# Swaps in an antibody Fv against a Devosia monooxygenase

The target was the antibiotic biosynthesis monooxygenase from Devosia sp.

Target sequence: MSLEPVTIIARIAPKAGRTSQLREVLVAMVAPTNREAGCVVYNLHEHPGEDGPTYSFYEVWLSQAALDEHMKTAHVQGFIDRLEELVEGEIEIERIRLLNDN

Starting Fv, with the heavy and light chains each numbered sequentially: VH: QVQLQQPGAELVKPGASVKLSCKASGYYFRFYDIHWVKQRPGHGLEWIGEILPLFGSTNYNEKIQKKATLTADKSSSTAFMQLSSLTSEDSAVYYCARAHPSGSLAVWGAGTTVTVSS VL: DILLTQSPAILSVSPGERVSFSCRASQSISNILHWYQQRTNGSPRLLIKYANQLLSGIPSRFSGSGSGTDFTLSINSVESEDIANYYCQQYTNNVMTFGSGTKLEIK

Folding the sequences together gives this model.
């Protein structure tokens, strides 16, 4: 069992013509995710671009187990079920490590 | 159409290992847990463990002797279970199944029948 | 781990009769209990999730009830295609367990 905090960045690009629907779905995940016991940070960002905005989540979880539980939730699985409809390509997920001292 | 494809049978000798496959199609493989369930002839269902392919995270049934190692290959959308040090008690049908957020198993493979004999 | 006890081991009924399957949990699992049908030589098939939520495509003669520790699966009017083993299952605290099953036979 891992007890160390996990930090990830998830990047999501909308399919053409689906930006507003994607934004709605992503925003709707924020409140229920913040109610998860293992969620430390869950911030959604909109990134301007020439072909319209893209999105990212900056996430910090108490442990890998907490992040695994997040992936099992109804709110996440509901979004995953709509990936082919709403998202261009795949969600890019990157594990990152904090270098700052307290 | 969500499907999990398993080979029908594996014949192995005692003491050997076998690697069982579960090929997923019709959904985004890496985002859903795959569970493995054992059923010996004339017996009920026994949970072996689960894997989330996205992170390779595994969780095993601690009440049974560990025989299984779960892995996943995201590029081929295939989950694997390796069974080691096989005995006749390992002769069984082994199912893979995709989990729902409820913890229920809505999609099942057809199962692989493993027969351990000399 | 949560033990699921199913009783009886075998139910033998006539076509058209109502039948009920019992599943008792060793501690409260709220309504997080799921039911499966497994016909001979087939894979398990999810019938009911969350104690009473019937899956799409499952005949309406199937129903579920209960919460806490005592759960029931019912078939209002048994048909020959219902001959199978029935299992309850739960998954809490990252541990999945199944009941031992009840075999349904037709007289």
């Amino acid at each position: 069992m891992s007890l160390e905090p996990v930090t990830i960045i998830a990047r999501i690009a909308p399919k053409a013509g689906r930006t507003s629907q994607l934004r709605e779905v992503l925003v709707a995940m924020v409140a229920p995710t913040n109610r998860e016991a293992g969620c430390v940070v869950y911030n959604l960002h909109e990134h301007p671009g020439e072909d319209g905005p893209t999105y990212s989540f900056y996430e910090v979880w108490l442990s890998q187990a907490a992040l695994d539980e997040h992936m099992k939730t109804a709110h996440v699985q509901g979004f995953i079920d709509r990936l082919e409809e709403l998202v261009e390509g795949e969600i890019e997920i990157e594990r990152i490590r904090l270098l700052n001292d307290n | 159409q969500v499907q999990l494809q398993q080979p029908g049978a594996e014949l192995v000798k005692p003491g050997a290992s076998v690697k069982l496959s579960c090929k997923a199609s019709g959904y985004y493989f890496r985002f859903y847990d795959i569970h493995w369930v054992k059923q010996r002839p004339g017996h009920g269902l026994e949970w072996i463990g689960e894997i989330l392919p996205l992170f390779g995270s595994t969780n095993y049934n601690e009440k049974i002797q560990k025989k299984a190692t779960l892995t996943a290959d995201k590029s081929s959308s295939t989950a694997f279970m390796q069974l080691s040090s096989l005995t006749s008690e390992d002769s069984a049908v082994y199912y893979c199944a995709r989990a729902h957020p409820s913890g229920s198993l809505a999609v099942w493979g057809a199962g692989t029948t493993v027969t351990v004999s000399s | 781990d949560i033990l699921l006890t199913q009783s009886p081991a075998i139910l033998s009924v006539s076509p058209g009769e109502r039948v009920s399957f019992s599943c008792r949990a060793s501690q409260s699992i709220s309504n997080i209990l799921h039911w499966y049908q497994q016909r001979t030589n087939g894979s398990p098939r999810l019938l009911i999730k969350y104690a009473n939520q019937l899956l799409s495509g499952i005949p309406s003669r199937f129903s579920g009830s209960g919460s806490g520790t005592d759960f029931t699966l019912s078939i209002n009017s048994v048909e020959s295609e219902d001959i199978a083993n029935y299992y309850c299952q739960q998954y809490t605290n990252n541990v999945m367990t199944f009941g031992s099953g009840t075999k349904l036979e037709i007289k």

However plausible, every structure and binding effect here was predicted, not measured.

## Heavy F55M

The first variant put methionine in place of heavy F55, a CDR-H2 residue that lay against target Q64 and L67. It scored far below the starting design, and the model could not place the antibody with confidence. Methionine is also hydrophobic, so this helical patch may have needed the breadth and rigidity of a ring.

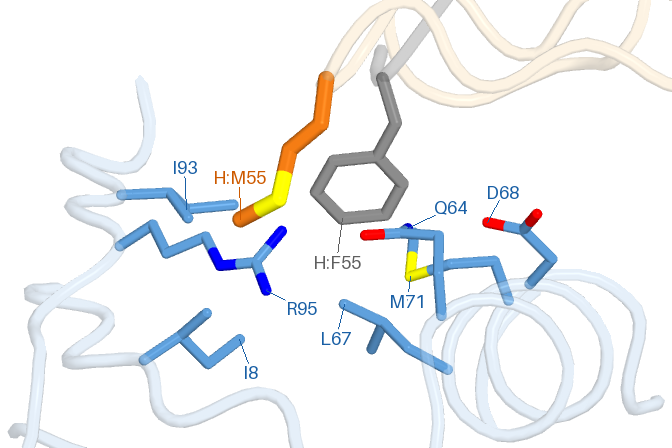
Heavy F55M near target Q64, L67 and M71, with the old side chain in gray, the new one in orange and target residues in blue. Each close-up shows one of several predicted models, with close polar atoms joined by dashes; a bond that most other predictions lack is treated as absent in the text.

## Heavy F31W + Y32L + P101F

In CDR-H1, heavy F31 sat among target M71, I80, L83 and I91, its backbone bonded to Q77, while heavy Y32 touched target Q77 and I80 and hydrogen-bonded to D81. In CDR-H3, heavy P101 rested on target T73, A74 and Q77. Swapping them for tryptophan, leucine and phenylalanine, respectively, gave a variant expected to be a stronger binder, and it became the best design so far.

Heavy W31 reached target I93 as well, heavy L32 made no lasting contact, and heavy F101 kept only target A74. Elsewhere, heavy R98 engaged target Q77 and D81, heavy F55 picked up target M71, and heavy D33 lost its salt bridge to target K72. The arginine may have taken over the tyrosine's polar role, but no individual swap could be credited.

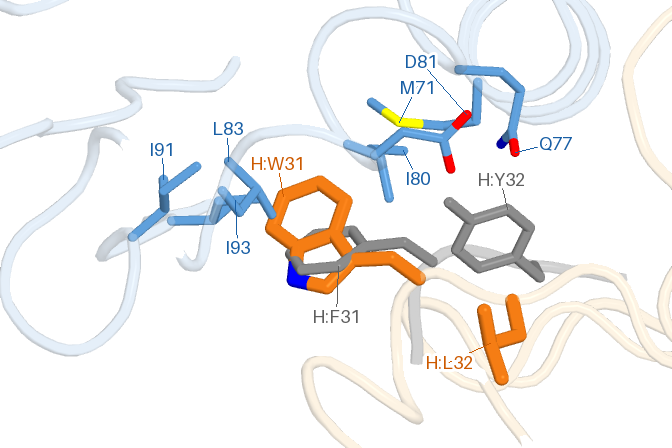
Heavy F31W + Y32L with target M71, Q77, I80, D81 and I93.

## Heavy F55K

Heavy F55, now touching target Q64, L67 and M71, was changed to lysine. By the model, this variant was far less likely to bind than the best design so far. No reliable complex emerged, plausibly because a charge is costly to bury against leucine and methionine.

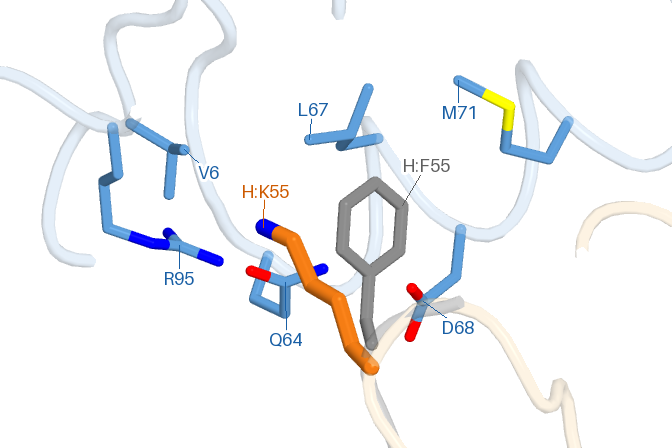
Heavy F55K overlaid on the earlier design's pose, beside target Q64, L67 and M71.

## Heavy F55L + S57Y

Leucine replaced the heavy F55 ring on that same patch, and tyrosine replaced heavy S57, a hydrogen-bond partner of target D68. The pair scored far below the best design so far, with no trustworthy binding geometry. Lost ring packing or crowding beside the aspartate could each have contributed.

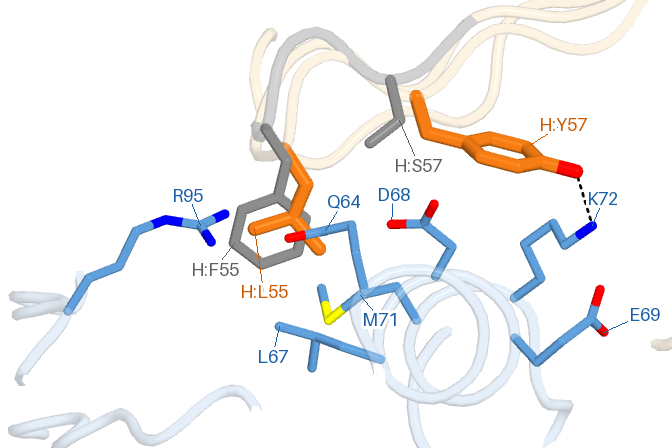
Heavy F55L + S57Y near target Q64, L67, D68 and M71.

## Heavy L54P

Heavy L54, which leaned on target M71 and I93, became proline. A much weaker binder was expected, and its position on the target was uncertain. Proline has less reach than leucine and restricts the backbone, so it may have both removed packing and distorted CDR-H2.

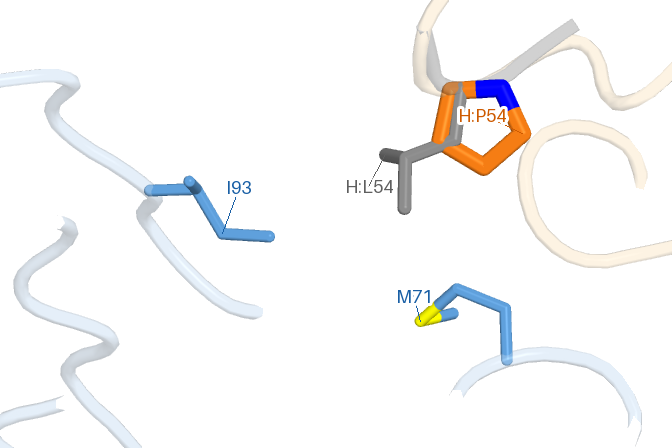
Heavy L54P beside target M71 and I93.

## Heavy E50D + S57A + H100G

These swaps shortened three polar side chains. Heavy E50 had formed a salt bridge with target K72, heavy S57 had bonded to target D68, and heavy H100 had lain against target Q77 while bonding to D81. The model made this variant far less likely to bind and offered no convincing pose. Polar contacts were probably weakened, though each swap's share remained unknown.

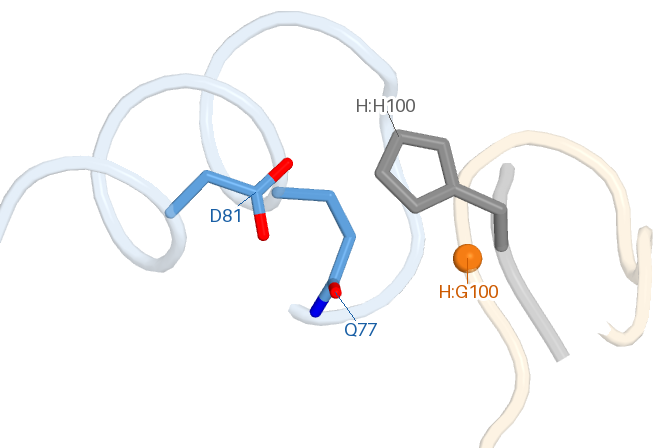
Heavy H100G with target Q77 and D81.

## Heavy F55L

Here leucine alone replaced heavy F55 over target Q64, L67 and M71. The variant scored far below the best design so far and could not be docked with confidence. This swap was therefore damaging even without heavy S57Y. Together with methionine and lysine, it suggested that the patch needed a flat aromatic face.

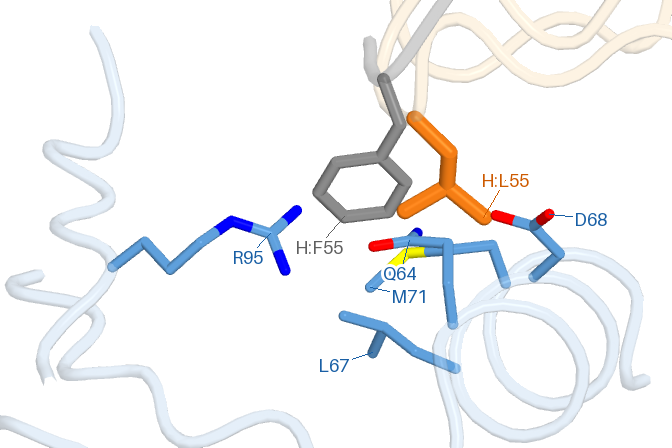
Heavy F55L superimposed on the earlier design's pose, near target Q64, L67 and M71.

## Heavy S57A

Alanine removed the hydroxyl of heavy S57, the residue hydrogen-bonded to target D68. That small change was expected to give a far weaker binder, and it left the complex poorly defined. The likely reason was that a methyl group offers the target carboxylate no hydrogen-bond donor.

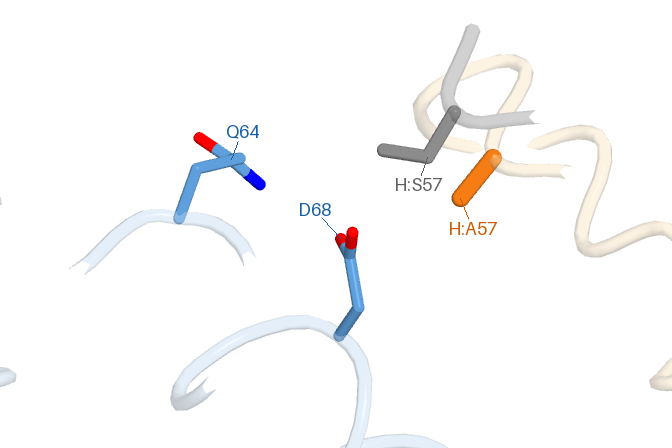
Heavy S57A beside target Q64 and D68.

## Heavy E50D

Heavy E50, paired with target K72, was shortened to aspartate, keeping its charge. This variant scored below the best design so far.

The salt bridge survived, heavy D33 joined in at target K72, and heavy F101 touched target Q77. However, heavy R98 and H100 both lost their polar links to target D81. Reaching the lysine with a shorter acid may have shifted the antibody at the expense of CDR-H3.

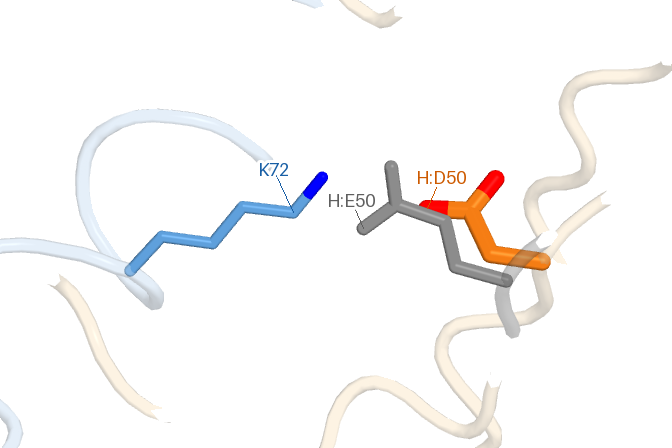
Heavy E50D with target K72.

## Heavy S57D

Aspartate took the place of heavy S57 opposite its partner, target D68. Binding was far less likely, by the model, and no dependable pose was found. Facing carboxylates would probably repel, and the swap also removed the hydroxyl donor, as alanine had.

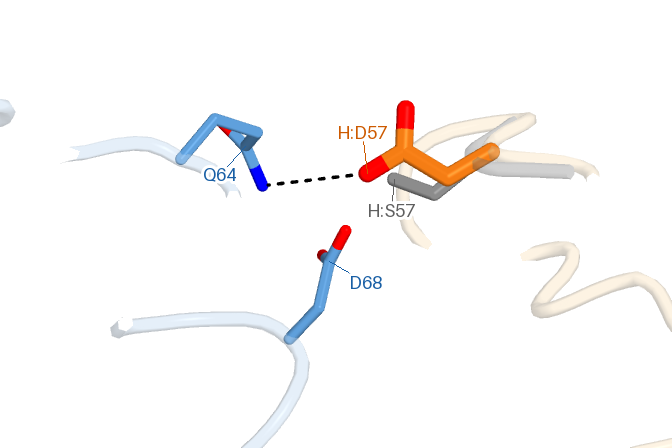
Heavy S57D near target Q64 and D68.

## Heavy Y28R + W31F

Heavy Y28, which lay along target L83 and E84 and bonded to their backbone, became arginine. Heavy W31, seated among target M71, I80, L83, I91 and I93, returned to phenylalanine. The result was expected to be a weaker binder than the best design so far.

Heavy R28 kept target L83, formed a salt bridge with E84 and bonded to the G89 backbone. Heavy F31 missed target M71 and I93, and heavy R98 let go of target Q77 and D81. Those losses may have outweighed the gains, which included new bonds to target K72, but the swaps could not be separated.

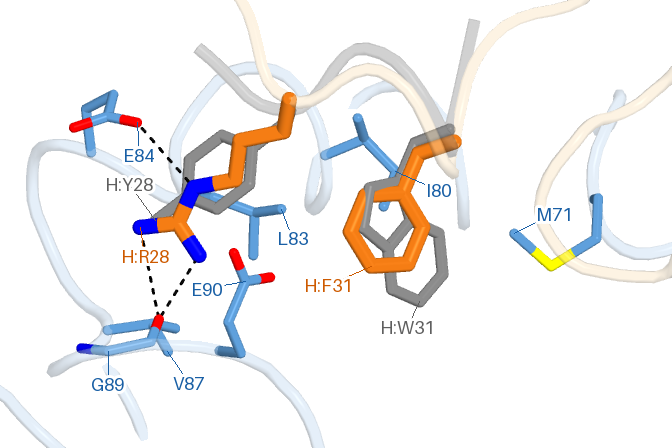
Heavy Y28R + W31F among target M71, I80, L83, E84 and G89.

## Heavy Y28F + F55L + S102T

This variant removed the hydroxyl of heavy Y28 beside target L83 and E84, put leucine at heavy F55 over target Q64, L67 and M71, and added a methyl to heavy S102, which only grazed target K72. It scored far below the best design so far, leaving no interface reliable enough to read. Heavy F55L had done as much alone, so little could be inferred about its companions.

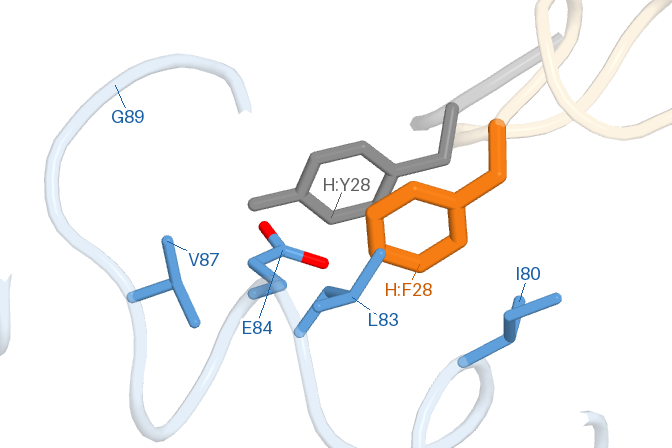
Heavy Y28F near target I80, L83 and E84.

## Heavy Y28L + F55L

Leucines replaced both heavy Y28, on target L83 and E84, and heavy F55, on target Q64, L67 and M71. By the model, the variant was much less likely to bind, and its placement was unresolved. Losing the heavy F55 ring was probably sufficient, masking any effect of the other swap.

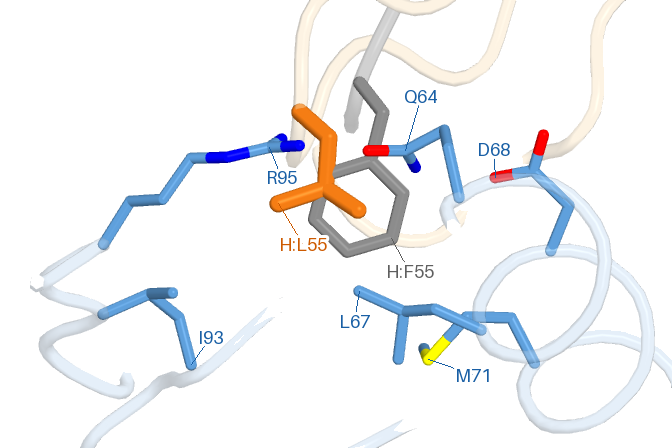
Heavy F55L with target Q64, L67, M71 and I93.

## Heavy Y27R

Heavy Y27, a CDR-H1 residue resting against target E84, was swapped for arginine. The variant scored above the best design so far and took its place.

Heavy R27 lay near target K15, a like charge, so its own contacts did not explain the gain. Farther away, heavy L52 and light N94 gained contact with target K72 and heavy H100 settled against target D81, while heavy L52 left target M71 and heavy L54 left target I93. A small reseating of the antibody may have been responsible.

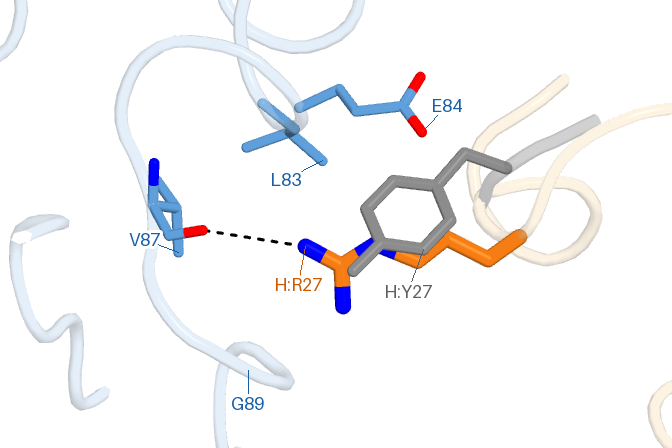
Heavy Y27R near target L83, E84, V87 and G89.

## Heavy W31F + S102E

Heavy W31, among target M71, I80, L83, I91 and I93, became phenylalanine, and heavy S102, which had no consistent target partner, became glutamate. This combination was expected to be a stronger binder, and both swaps were carried forward.

Heavy F31 kept the same hydrophobic neighbours and the backbone bond to target Q77, while heavy E102 found no regular partner. Heavy L54 and F55 gained contact with target I93 and Q64, respectively, and heavy Y28 lost its bond to the target L83 backbone. Phenylalanine appeared large enough for the site, but which swap helped was unclear.

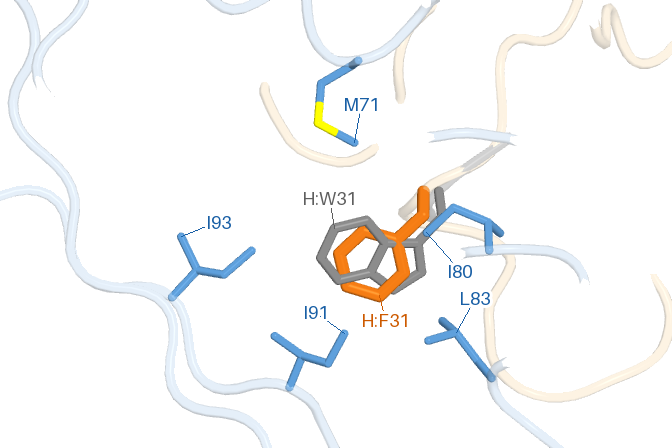
Heavy W31F among target M71, I80, L83, I91 and I93.

## Heavy R27Y

Heavy R27, by now hydrogen-bonded to the backbone of target G89, was changed back to tyrosine. The reversion scored below the best design so far, so arginine stayed.

The tyrosine returned to target E84, and target M71 gained heavy L52 but lost heavy F55. Arginine had now been preferred in two backgrounds, perhaps because its long polar side chain suited this partly acidic edge of the site.

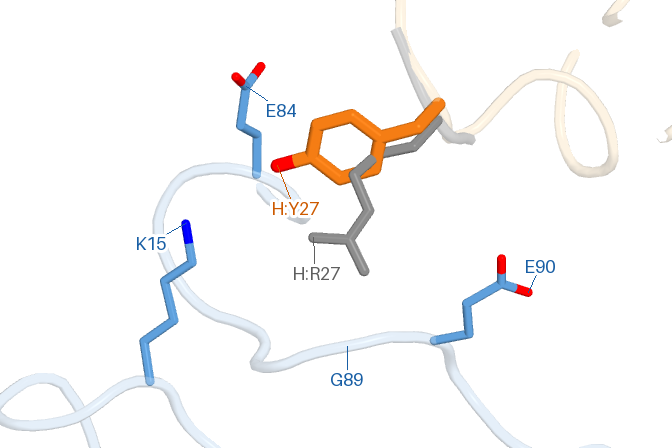
Heavy R27Y with target K15, E84, G89 and E90.

## Heavy F101A

Heavy F101, spread over target A74, Q77 and G78, was cut back to alanine. The model rated this variant more likely to bind, making it the best design so far.

Heavy A101 touched only target A74, and heavy H100 stopped packing against target D81 but kept its hydrogen bond. The contacts gave no clear reason for the gain, although a small residue may have fitted more easily against the helix.

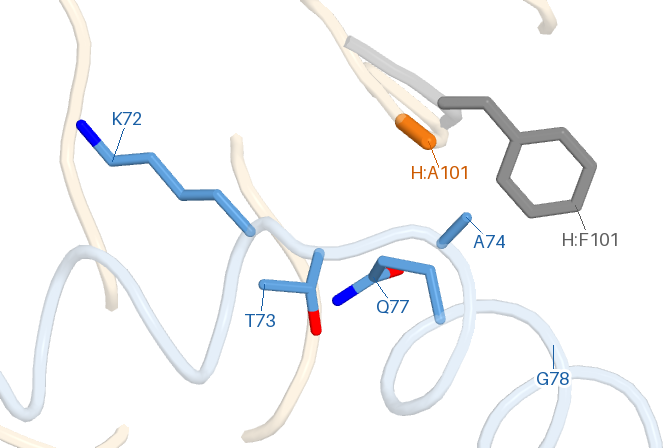
Heavy F101A beside target A74, Q77 and G78.

## Heavy F31P + A99G

Proline replaced heavy F31, which filled the hydrophobic site around target I80 and I91 and made a backbone bond to Q77. Glycine replaced heavy A99, which just brushed target Q77. A far weaker binder was expected, and the model settled on no credible complex. Proline lacks both the aromatic ring and a backbone NH, while glycine may have loosened CDR-H3; either could have mattered.

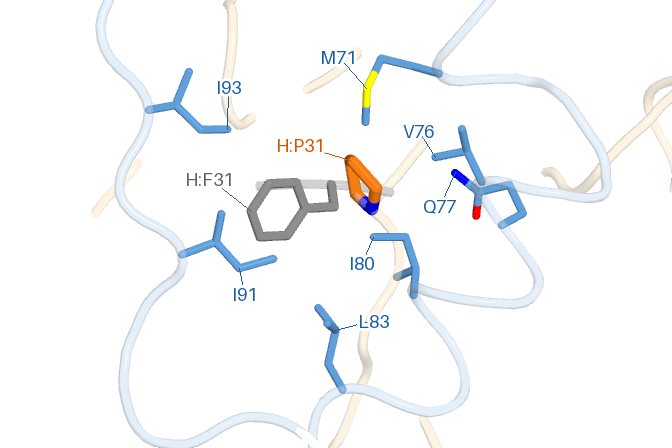
Heavy F31P laid over the earlier design's pose, with target M71, Q77, I80, L83 and I91.

## The final design and what the target favored

The best design overall was the heavy F101A variant, which differed from the start by heavy Y27R + Y32L + P101A + S102E and scored far above it.

Final sequence: VH: QVQLQQPGAELVKPGASVKLSCKASGRYFRFLDIHWVKQRPGHGLEWIGEILPLFGSTNYNEKIQKKATLTADKSSSTAFMQLSSLTSEDSAVYYCARAHAEGSLAVWGAGTTVTVSS VL: DILLTQSPAILSVSPGERVSFSCRASQSISNILHWYQQRTNGSPRLLIKYANQLLSGIPSRFSGSGSGTDFTLSINSVESEDIANYYCQQYTNNVMTFGSGTKLEIK

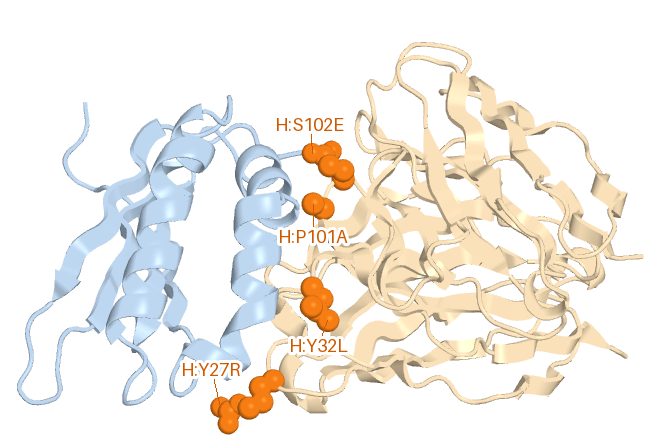
The whole final complex, with the target in pale blue, the binder in pale orange and side chains that differ from the start as orange spheres.

The predictions favored a hydrophobic core around target M71. An aromatic residue at heavy 31 covered target M71, I80, L83, I91 and I93, and phenylalanine at heavy 55 covered target Q64, L67 and M71. Heavy L52 and L54 added aliphatic packing, and heavy Y28 extended the contact to target E84.

Around that core, they favored closely matched polar partners. Target D68 was best served by serine at heavy 57, and target K72 by glutamate at heavy 50, supported by light Y91 and N94. Heavy R98 and H100 held target Q77 and D81, and heavy R30 paired with target E90. At the edges, arginine was preferred to tyrosine at heavy 27, and alanine to phenylalanine at heavy 101.

The changes to avoid, by the model, were a non-aromatic side chain at heavy 55, alanine or an acid at heavy 57, a shorter acid at heavy 50, and proline at heavy 54 and probably at heavy 31.